User: My target is a Mesorhizobium protein containing an antitoxin Xre/MbcA/ParS-like toxin-binding domain.

Target sequence: MTLTTTESALRLERISTMANRVFGNHEKAQRWLRKRSRVLNDAPIDLLQSATGATLVEEELNRIGYGIVV

Starting nanobody: EVQLVESGGGLVQPGRSLTLSCAASGFTVSDYVMGWYRQAPGKQRELVALIGDGLELYADSVKGRFTISRDNAKNSIYLQMNSLRPEDTALYYCAKFSRPPGNPTGPLYPYWGQGTQVTVSS

This is the structural model for those sequences.
Amino acid sequence: MTLTTTESALRLERISTMANRVFGNHEKAQRWLRKRSRVLNDAPIDLLQSATGATLVEEELNRIGYGIVV
Amino acid sequence: EVQLVESGGGLVQPGRSLTLSCAASGFTVSDYVMGWYRQAPGKQRELVALIGDGLELYADSVKGRFTISRDNAKNSIYLQMNSLRPEDTALYYCAKFSRPPGNPTGPLYPYWGQGTQVTVSS
């Protein structure tokens, strides 16, 4: 089994968990993930197709969660 | 006891559609990342689609043609496969991703079903 098999699942789990924590509300997290983000230039869910895109989403969630205005 | 039972495979012509089903028991599908993987003869098992808590991921080769979905009432996940091509021919596996007991922050491990064969041929 390759690292790709489990890496993508971990990525999806981690992003879901981070979004729920950051927004404190499952519905808000799901809306944010599906709506095109001005900062990311894509809907976050569409960026999760790659490791690079997933990292961008994770960094944005960290910025929102820590209150760092960017 | 965790069980995954795949169904819906078959022999179809190129351009046609199939829907795969994965009925789960022993756990609640919405609590885990679930997915569809496939393995053609002589090749490694590869990701087709994943579904998490409101998130879906697709392999580039199937994006726009395949859709993963979940029905919590039936404790099942599905793979809608449209515009099928000969290169989609493979054994399709349902997967559940979880951690061993006592390791809540560690890596995820797949639990596999037995697979359902999809053959796309003229």
């Amino acid at each position: 089994m390759t690292l790709t098999t489990t890496e993508s699942a971990l990525r999806l789990e981690r992003i879901s968990t981070m979004a729920n924590r950051v927004f404190g509300n499952h519905e808000k997290a799901q809306r944010w993930l599906r709506k095109r983000s001005r900062v990311l230039n894509d809907a976050p869910i569409d960026l999760l197709q790659s490791a690079t895109g997933a990292t961008l989403v994770e960094e944005e969630l960290n910025r929102i969660g820590y209150g760092i205005v960017v | 006891e965790v069980q995954l039972v795949e169904s819906g495979g078959g022999l179809v012509q190129p351009g046609r559609s199939l829907t795969l089903s994965c009925a789960a028991s022993g756990f609640t599908v919405s609590d885990y990342v679930m997915g569809w993987y496939r393995q053609a003869p002589g090749k490694q098992r590869e990701l087709v689609a994943l579904i998490g808590d409101g998130l879906e991921l697709y392999a580039d080769s199937v994006k726009g043609r395949f859709t993963i979905s979940r029905d919590n009432a039936k404790n099942s996940i599905y793979l809608q496969m449209n515009s099928l091509r000969p290169e989609d021919t493979a054994l399709y596996y349902c997967a559940k991703f979880s951690r061993p007991p006592g390791n809540p922050t560690g890596p995820l491990y797949p639990y596999w079903g037995q697979g359902t064969q999809v053959t796309v041929s003229s």

How does this design sit on the target?

Advisor: It lies against a mostly helical surface. In the binder's CDR2, Leu55 and Leu57 cover a hydrophobic patch around target Leu12 and Leu48, while Glu56 pairs with target Arg34. Binder Val33, Phe97 and Leu108 gather around target Ala9, and binder Arg99 pairs with target Glu13. Numbering is sequential along each chain, with no antibody scheme. All structures and binding effects here are computed, not measured.

User: Each round's swaps go into the parent, the best design so far. What's p.Leu55Ile + p.Phe97Thr + p.Pro110His likely to do to binding?

Advisor: Leu55 nestles among target Leu12, Ile15, Ser16, Leu33, Ile45 and Leu48, Phe97 covers target Thr5, Thr6 and Ala9, and Pro110 grazes Thr6. Predicted binding falls sharply. No reliable pose emerges, perhaps because two packing sites change at once.

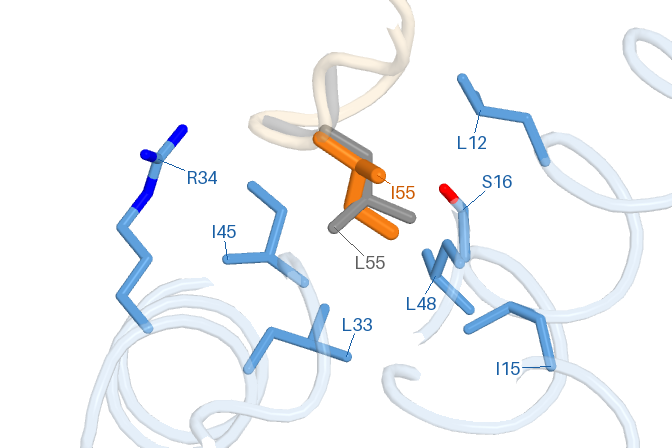
The p.Leu55Ile swap is overlaid on the parent's pose, old side chain gray and new orange, with target residues including Leu12, Leu33 and Ile45 in blue. In every panel, a dashed line is a polar contact in that particular model; a bond that most other predictions lack is treated as absent in the text.

User: Is the p.Gly106Glu version a better binder than the parent?

Advisor: Gly106, in CDR3, has no lasting contact with the target. The two designs are predicted to be on par, so the parent stays. Glutamate finds no partner either, which may explain this despite some shifting contacts elsewhere.

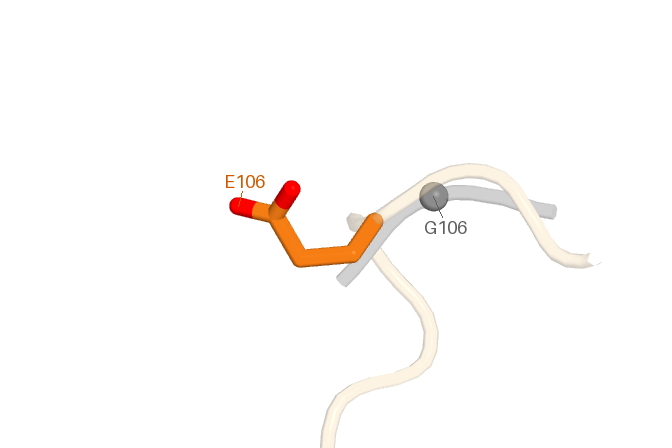
The p.Gly106Glu site is shown with no target residue close enough to draw.

User: Assess whether p.Leu50Ile + p.Asp53Glu + p.Leu108Trp damages binding.

Advisor: Leu50 rests on target Ser8 and Ala9, Asp53 hydrogen-bonds to target Asn20, His26 and Gln30, and Leu108 meets target Ala9, Leu10 and Glu13. Modelled binding suffers badly. The variant cannot be placed with confidence, and no single swap can be blamed.

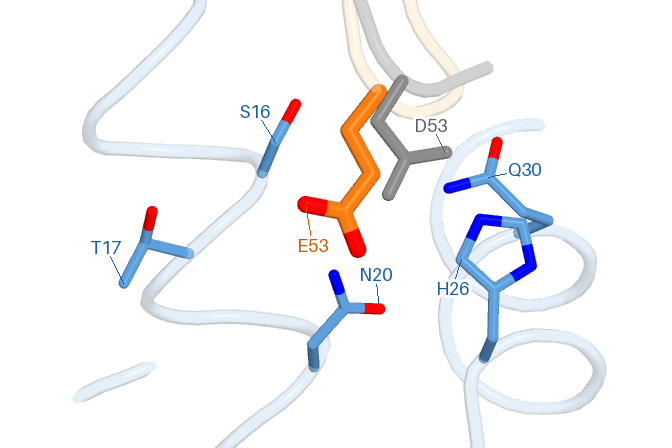
The p.Asp53Glu swap is overlaid near target Asn20, His26 and Gln30.

User: Suppose p.Asp53Asn + p.Gly54Ser + p.Tyr58Leu were introduced. What would happen?

Advisor: Alongside Asp53's hydrogen bonds, the backbones of Gly54 and Tyr58 bond to target Arg34 and Gln49, respectively. Binding would probably weaken greatly. There is no dependable pose, possibly because CDR2's polar network is disturbed.

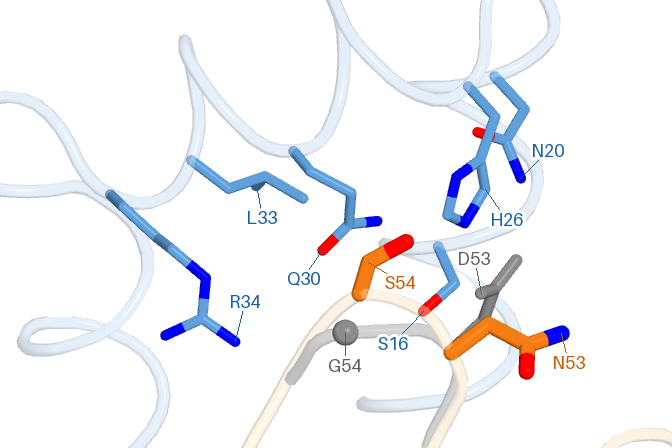
The p.Asp53Asn + p.Gly54Ser swaps are overlaid beside target His26, Gln30 and Arg34.

User: Which direction does affinity move with p.Gly54Asp?

Advisor: Gly54 holds target Arg34 through its backbone. Predicted affinity moves steeply downward, leaving no convincing pose. An acid near arginine looks attractive, but this spot may need glycine's small size or its freedom to adopt unusual backbone angles.

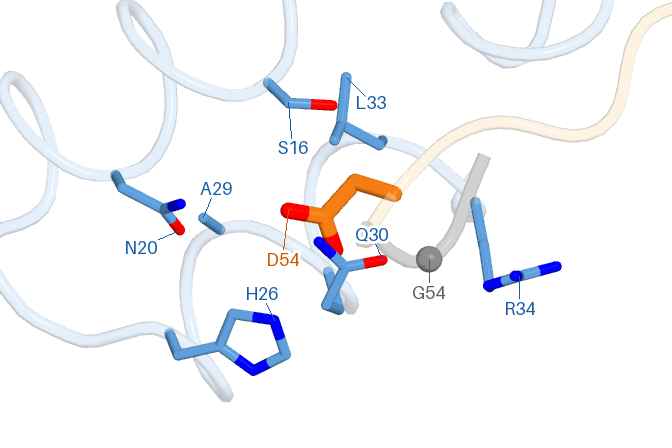
The p.Gly54Asp swap is overlaid among target Gln30, Leu33 and Arg34.

User: What's p.Glu56Leu likely to do?

Advisor: Glu56 forms a salt bridge with target Arg34. The swap is likely to diminish binding severely. The binder has no clear placement, and leucine cannot keep that bridge, though the trouble could also be a greasy side chain in a polar spot.

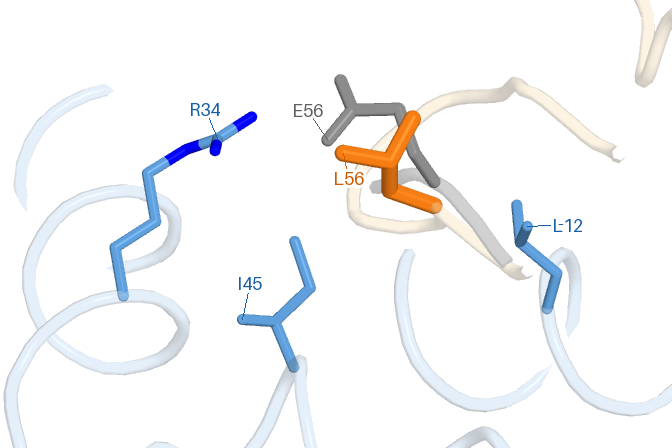
The p.Glu56Leu swap is overlaid near target Leu12, Arg34 and Ile45.

User: Does p.Val33Ile make a better binder than the parent?

Advisor: Val33, in CDR1, touches target Ala9 and Glu13. The variant is predicted to bind better and becomes the parent. Isoleucine keeps both contacts and reaches target Leu12, so its extra carbon plausibly fills a hydrophobic gap. Nearby contacts also rearrange, with binder Asp53 trading target His26 for Ser16.

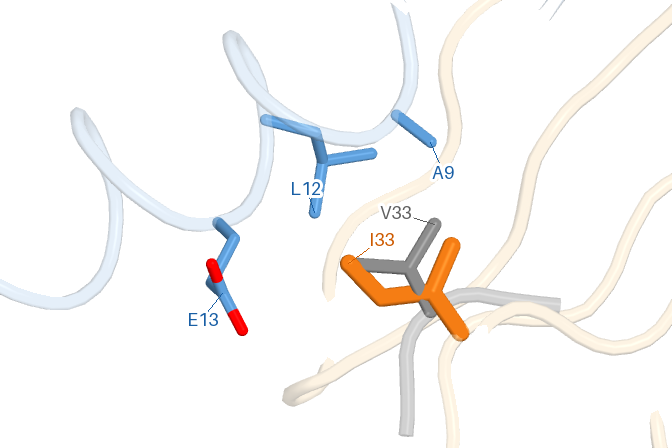
The p.Val33Ile swap appears with target Ala9, Leu12 and Glu13.

User: Assess whether p.Asp53Glu + p.Leu55Ile + p.Pro110Leu damages binding.

Advisor: Asp53 now bonds to target Ser16 and Gln30, Leu55 contacts those plus target Leu12, Leu33 and Ile45, and Pro110 rests on target Thr6. Computed binding suffers heavily, with no trustworthy pose. A longer acid and a side chain branching nearer the backbone may fit CDR2 poorly, but their effects aren't separated.

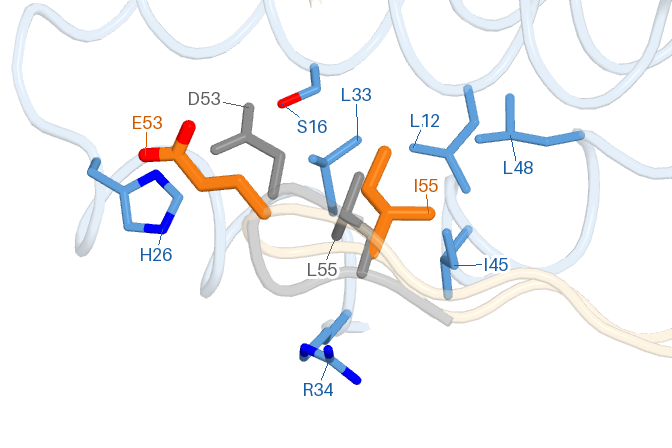
The p.Asp53Glu + p.Leu55Ile swaps are overlaid near target Ser16, His26 and Leu33.

User: Suppose the binder carried p.Phe97Tyr. What then?

Advisor: Phe97, in CDR3, lies against target Thr6 and Ala9. Binding would probably weaken. Tyrosine keeps Ala9 and hydrogen-bonds to target Thr5's backbone, but loses Thr6, while binder Leu57 loses target Gln49. The new bond apparently doesn't repay the lost packing.

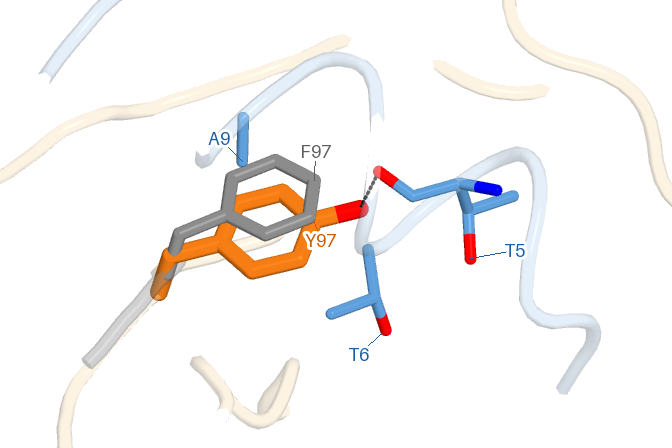
The p.Phe97Tyr swap appears with target Thr5, Thr6 and Ala9.

User: Which way does affinity go with p.Leu57Gly?

Advisor: Leu57 covers target Leu12, Leu48 and Gln49. Expected affinity goes far down, and no pose is well supported. Removing the side chain probably leaves that hydrophobic patch uncovered and may loosen CDR2.

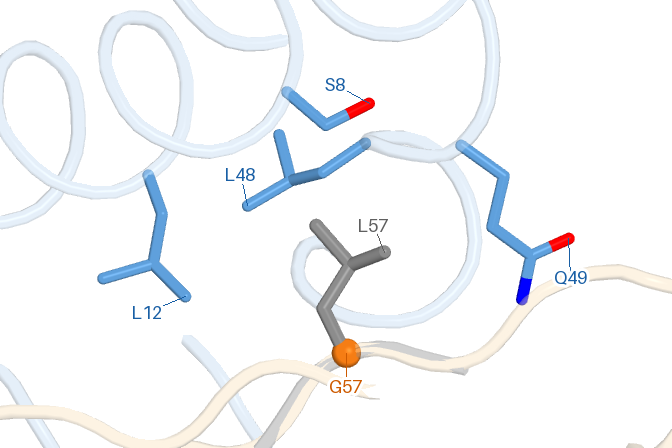
The p.Leu57Gly swap is overlaid beside target Leu12, Leu48 and Gln49.

User: What's p.Gly52Leu + p.Glu56Lys + p.Pro110Glu likely to do?

Advisor: Gly52, in CDR2, only brushes target Leu12, Glu56 pairs with target Arg34, and Pro110 touches target Thr6. Together the swaps likely enhance binding, and all are carried forward. Leu52 sits against Leu12, Glu110 keeps Thr6, and Lys56 merely skims target Ile45. Added hydrophobic packing may help, though no swap can be credited alone. The salt bridge to Arg34 is evidently dispensable in this combination, so its loss may not fully explain the p.Glu56Leu result.

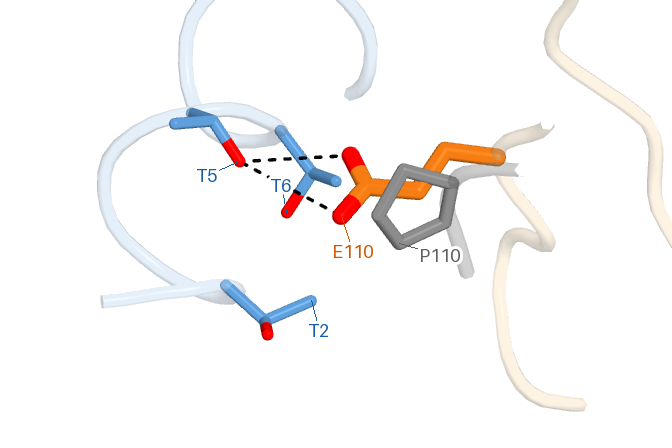
The p.Pro110Glu swap appears with target Thr2, Thr5 and Thr6.

User: Is the p.Leu50Ile + p.Leu52Tyr + p.Phe97Trp version better than this parent?

Advisor: Leu50 spans target Ser8, Ala9 and Leu12, with Leu52 also on Leu12 and Phe97 on Ala9. The variant is predicted to be a much poorer binder. Those contacts all survive, Tyr52 adds target Ser16, and Trp97 adds target Thr5 and Thr6, while binder Trp112 loses Thr5. The contacts don't explain so large a drop, although crowding by the bigger rings is possible.

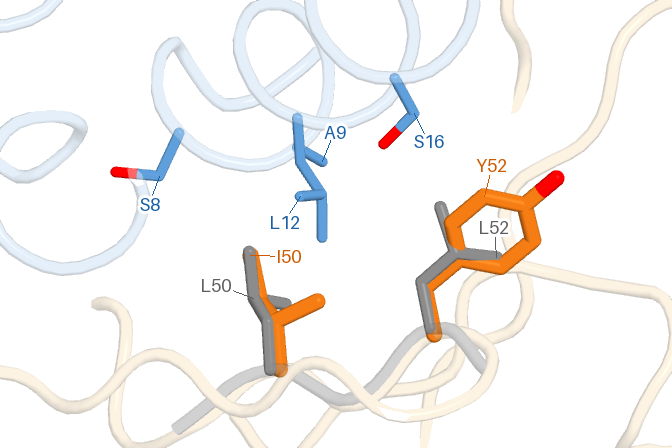
The p.Leu50Ile + p.Leu52Tyr swaps appear with target Ser8, Ala9, Leu12 and Ser16.

User: Assess whether p.Ile33Lys + p.Leu55Ile + p.Lys56Ser damages binding.

Advisor: Ile33 meets target Ala9 and Glu13, Leu55 lies among target Gln30, Leu33, Arg34 and Ile45, and Lys56 just reaches Ile45. Predicted binding suffers greatly, and the pose is uncertain. Burying a charge at binder position 33 could be costly, as could reshaping Leu55.

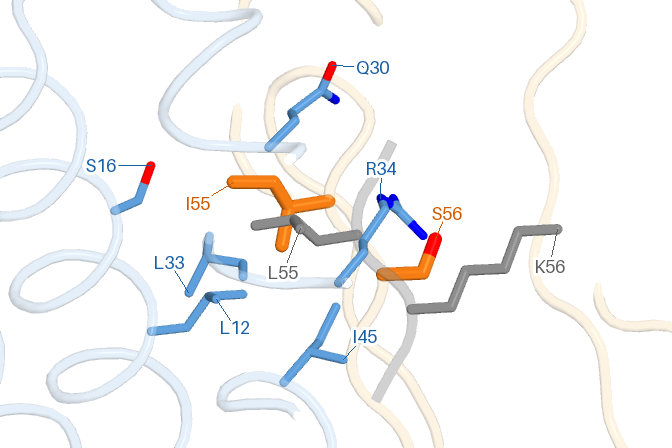
The p.Leu55Ile + p.Lys56Ser swaps appear near target Leu33, Arg34 and Ile45.

User: Suppose p.Leu108Tyr were introduced. How would binding respond?

Advisor: Leu108, in CDR3, leans on target Ala9 and Leu10. There would probably be little change, so the parent stays. Tyrosine keeps only Leu10, while binder Asp60 gains a hydrogen bond to target Gln49, perhaps offsetting the loss.

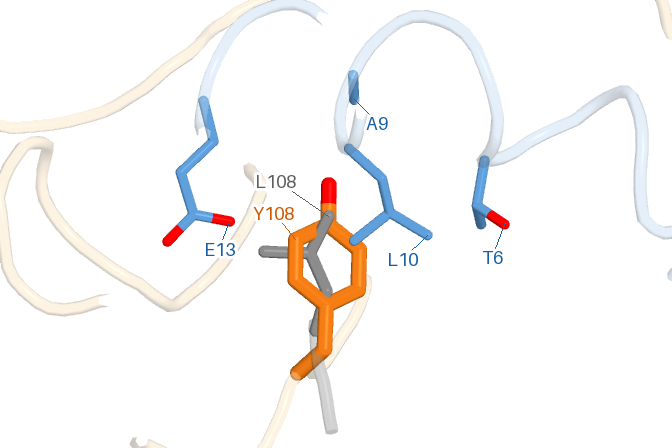
The p.Leu108Tyr swap appears with target Thr6, Ala9, Leu10 and Glu13.

User: Which direction does affinity move with p.Pro100Asp?

Advisor: Pro100, in CDR3, makes no persistent target contact. Predicted affinity moves upward, making this the parent. Aspartate also stays clear of the target. Elsewhere, binder Asp60 bonds to target Gln49, and binder Arg99 loses some packing against target Glu13. These contacts don't clearly explain the gain, which may reflect altered loop shape or charge.

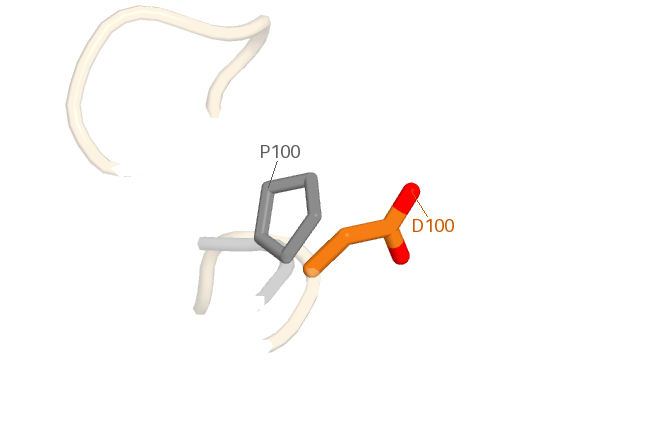
The p.Pro100Asp site is shown with no target residue within drawing range.

User: What's p.Gly54Ile likely to do?

Advisor: Gly54's backbone now bonds to target Gln30. The swap likely diminishes binding by a wide margin. Isoleucine contacts target Gln30, Leu33, Arg34 and Ile45, but the pose shifts, costing binder Tyr37 its hydrogen bond to target Thr5 and binder Arg45 its contact there. As with aspartate, a side chain here seems to disrupt the overall fit.

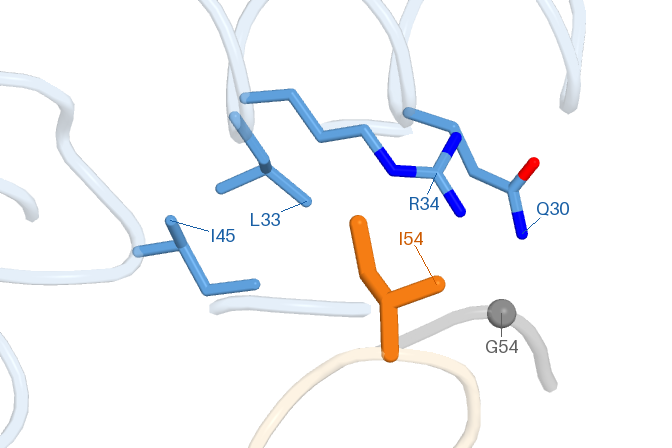
The p.Gly54Ile swap appears with target Gln30, Leu33, Arg34 and Ile45.

User: Does p.Leu50Arg + p.Lys56His + p.Leu108Ile make a better binder?

Advisor: Leu50 covers target Ser8, Ala9 and Leu12, Lys56 grazes target Ile45, and Leu108 touches target Ala9 and Leu10. The prediction is a far poorer binder with no reliable pose. Arginine may suit Leu50's largely nonpolar site badly, but the other swaps could contribute.

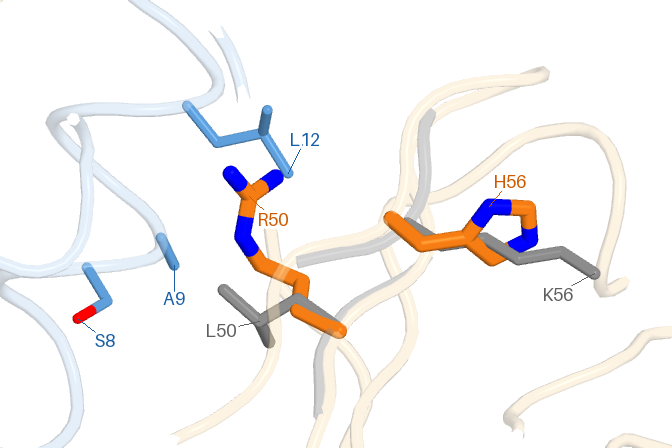
The p.Leu50Arg + p.Lys56His swaps are overlaid with target Ser8, Ala9 and Leu12.

User: Which design is best overall?

Advisor: The one carrying p.Val33Ile + p.Gly52Leu + p.Glu56Lys + p.Pro100Asp + p.Pro110Glu. It is predicted to bind far better than the start, with a confidently modelled interface.

Final sequence: EVQLVESGGGLVQPGRSLTLSCAASGFTVSDYIMGWYRQAPGKQRELVALILDGLKLYADSVKGRFTISRDNAKNSIYLQMNSLRPEDTALYYCAKFSRDPGNPTGPLYEYWGQGTQVTVSS

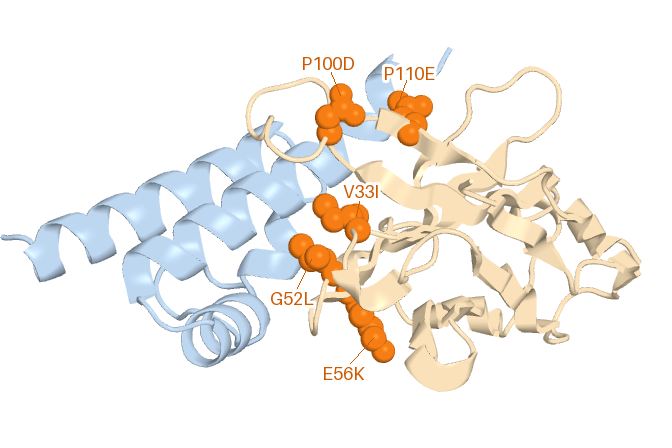
The whole complex shows the target in pale blue, the binder in pale orange and the changed side chains as orange spheres.

User: What does this target want from a binder?

Advisor: The predictions favor aliphatic side chains around target Ala9 and Leu12, supplied by binder Ile33, Leu50 and Leu52, with Phe97 and Leu108 alongside. Position 108 also tolerates tyrosine. Binder Leu55 and Leu57 cover the patch formed by target Leu33, Ile45 and Leu48, and glycine is favored at binder position 54.

Polar contacts complete the modelled interface. Binder Tyr37 and Glu110 hydrogen-bond to target Thr5, and binder Asp60 to target Gln49. Binder Arg99 and Lys63 form salt bridges with target Glu13 and Asp46, respectively. Away from the contact surface, aspartate is favored over proline at binder position 100.

The predictions argue against giving binder Gly54 a side chain, stripping Leu57 of its own, or putting leucine at 56 or tyrosine at 97. Isoleucine at 50 or 55 and replacements for Asp53 are suspect too, though they appear only alongside other swaps. Overall, the predictions favor modest additions that preserve the pose over bulky ones that simply touch more of the target.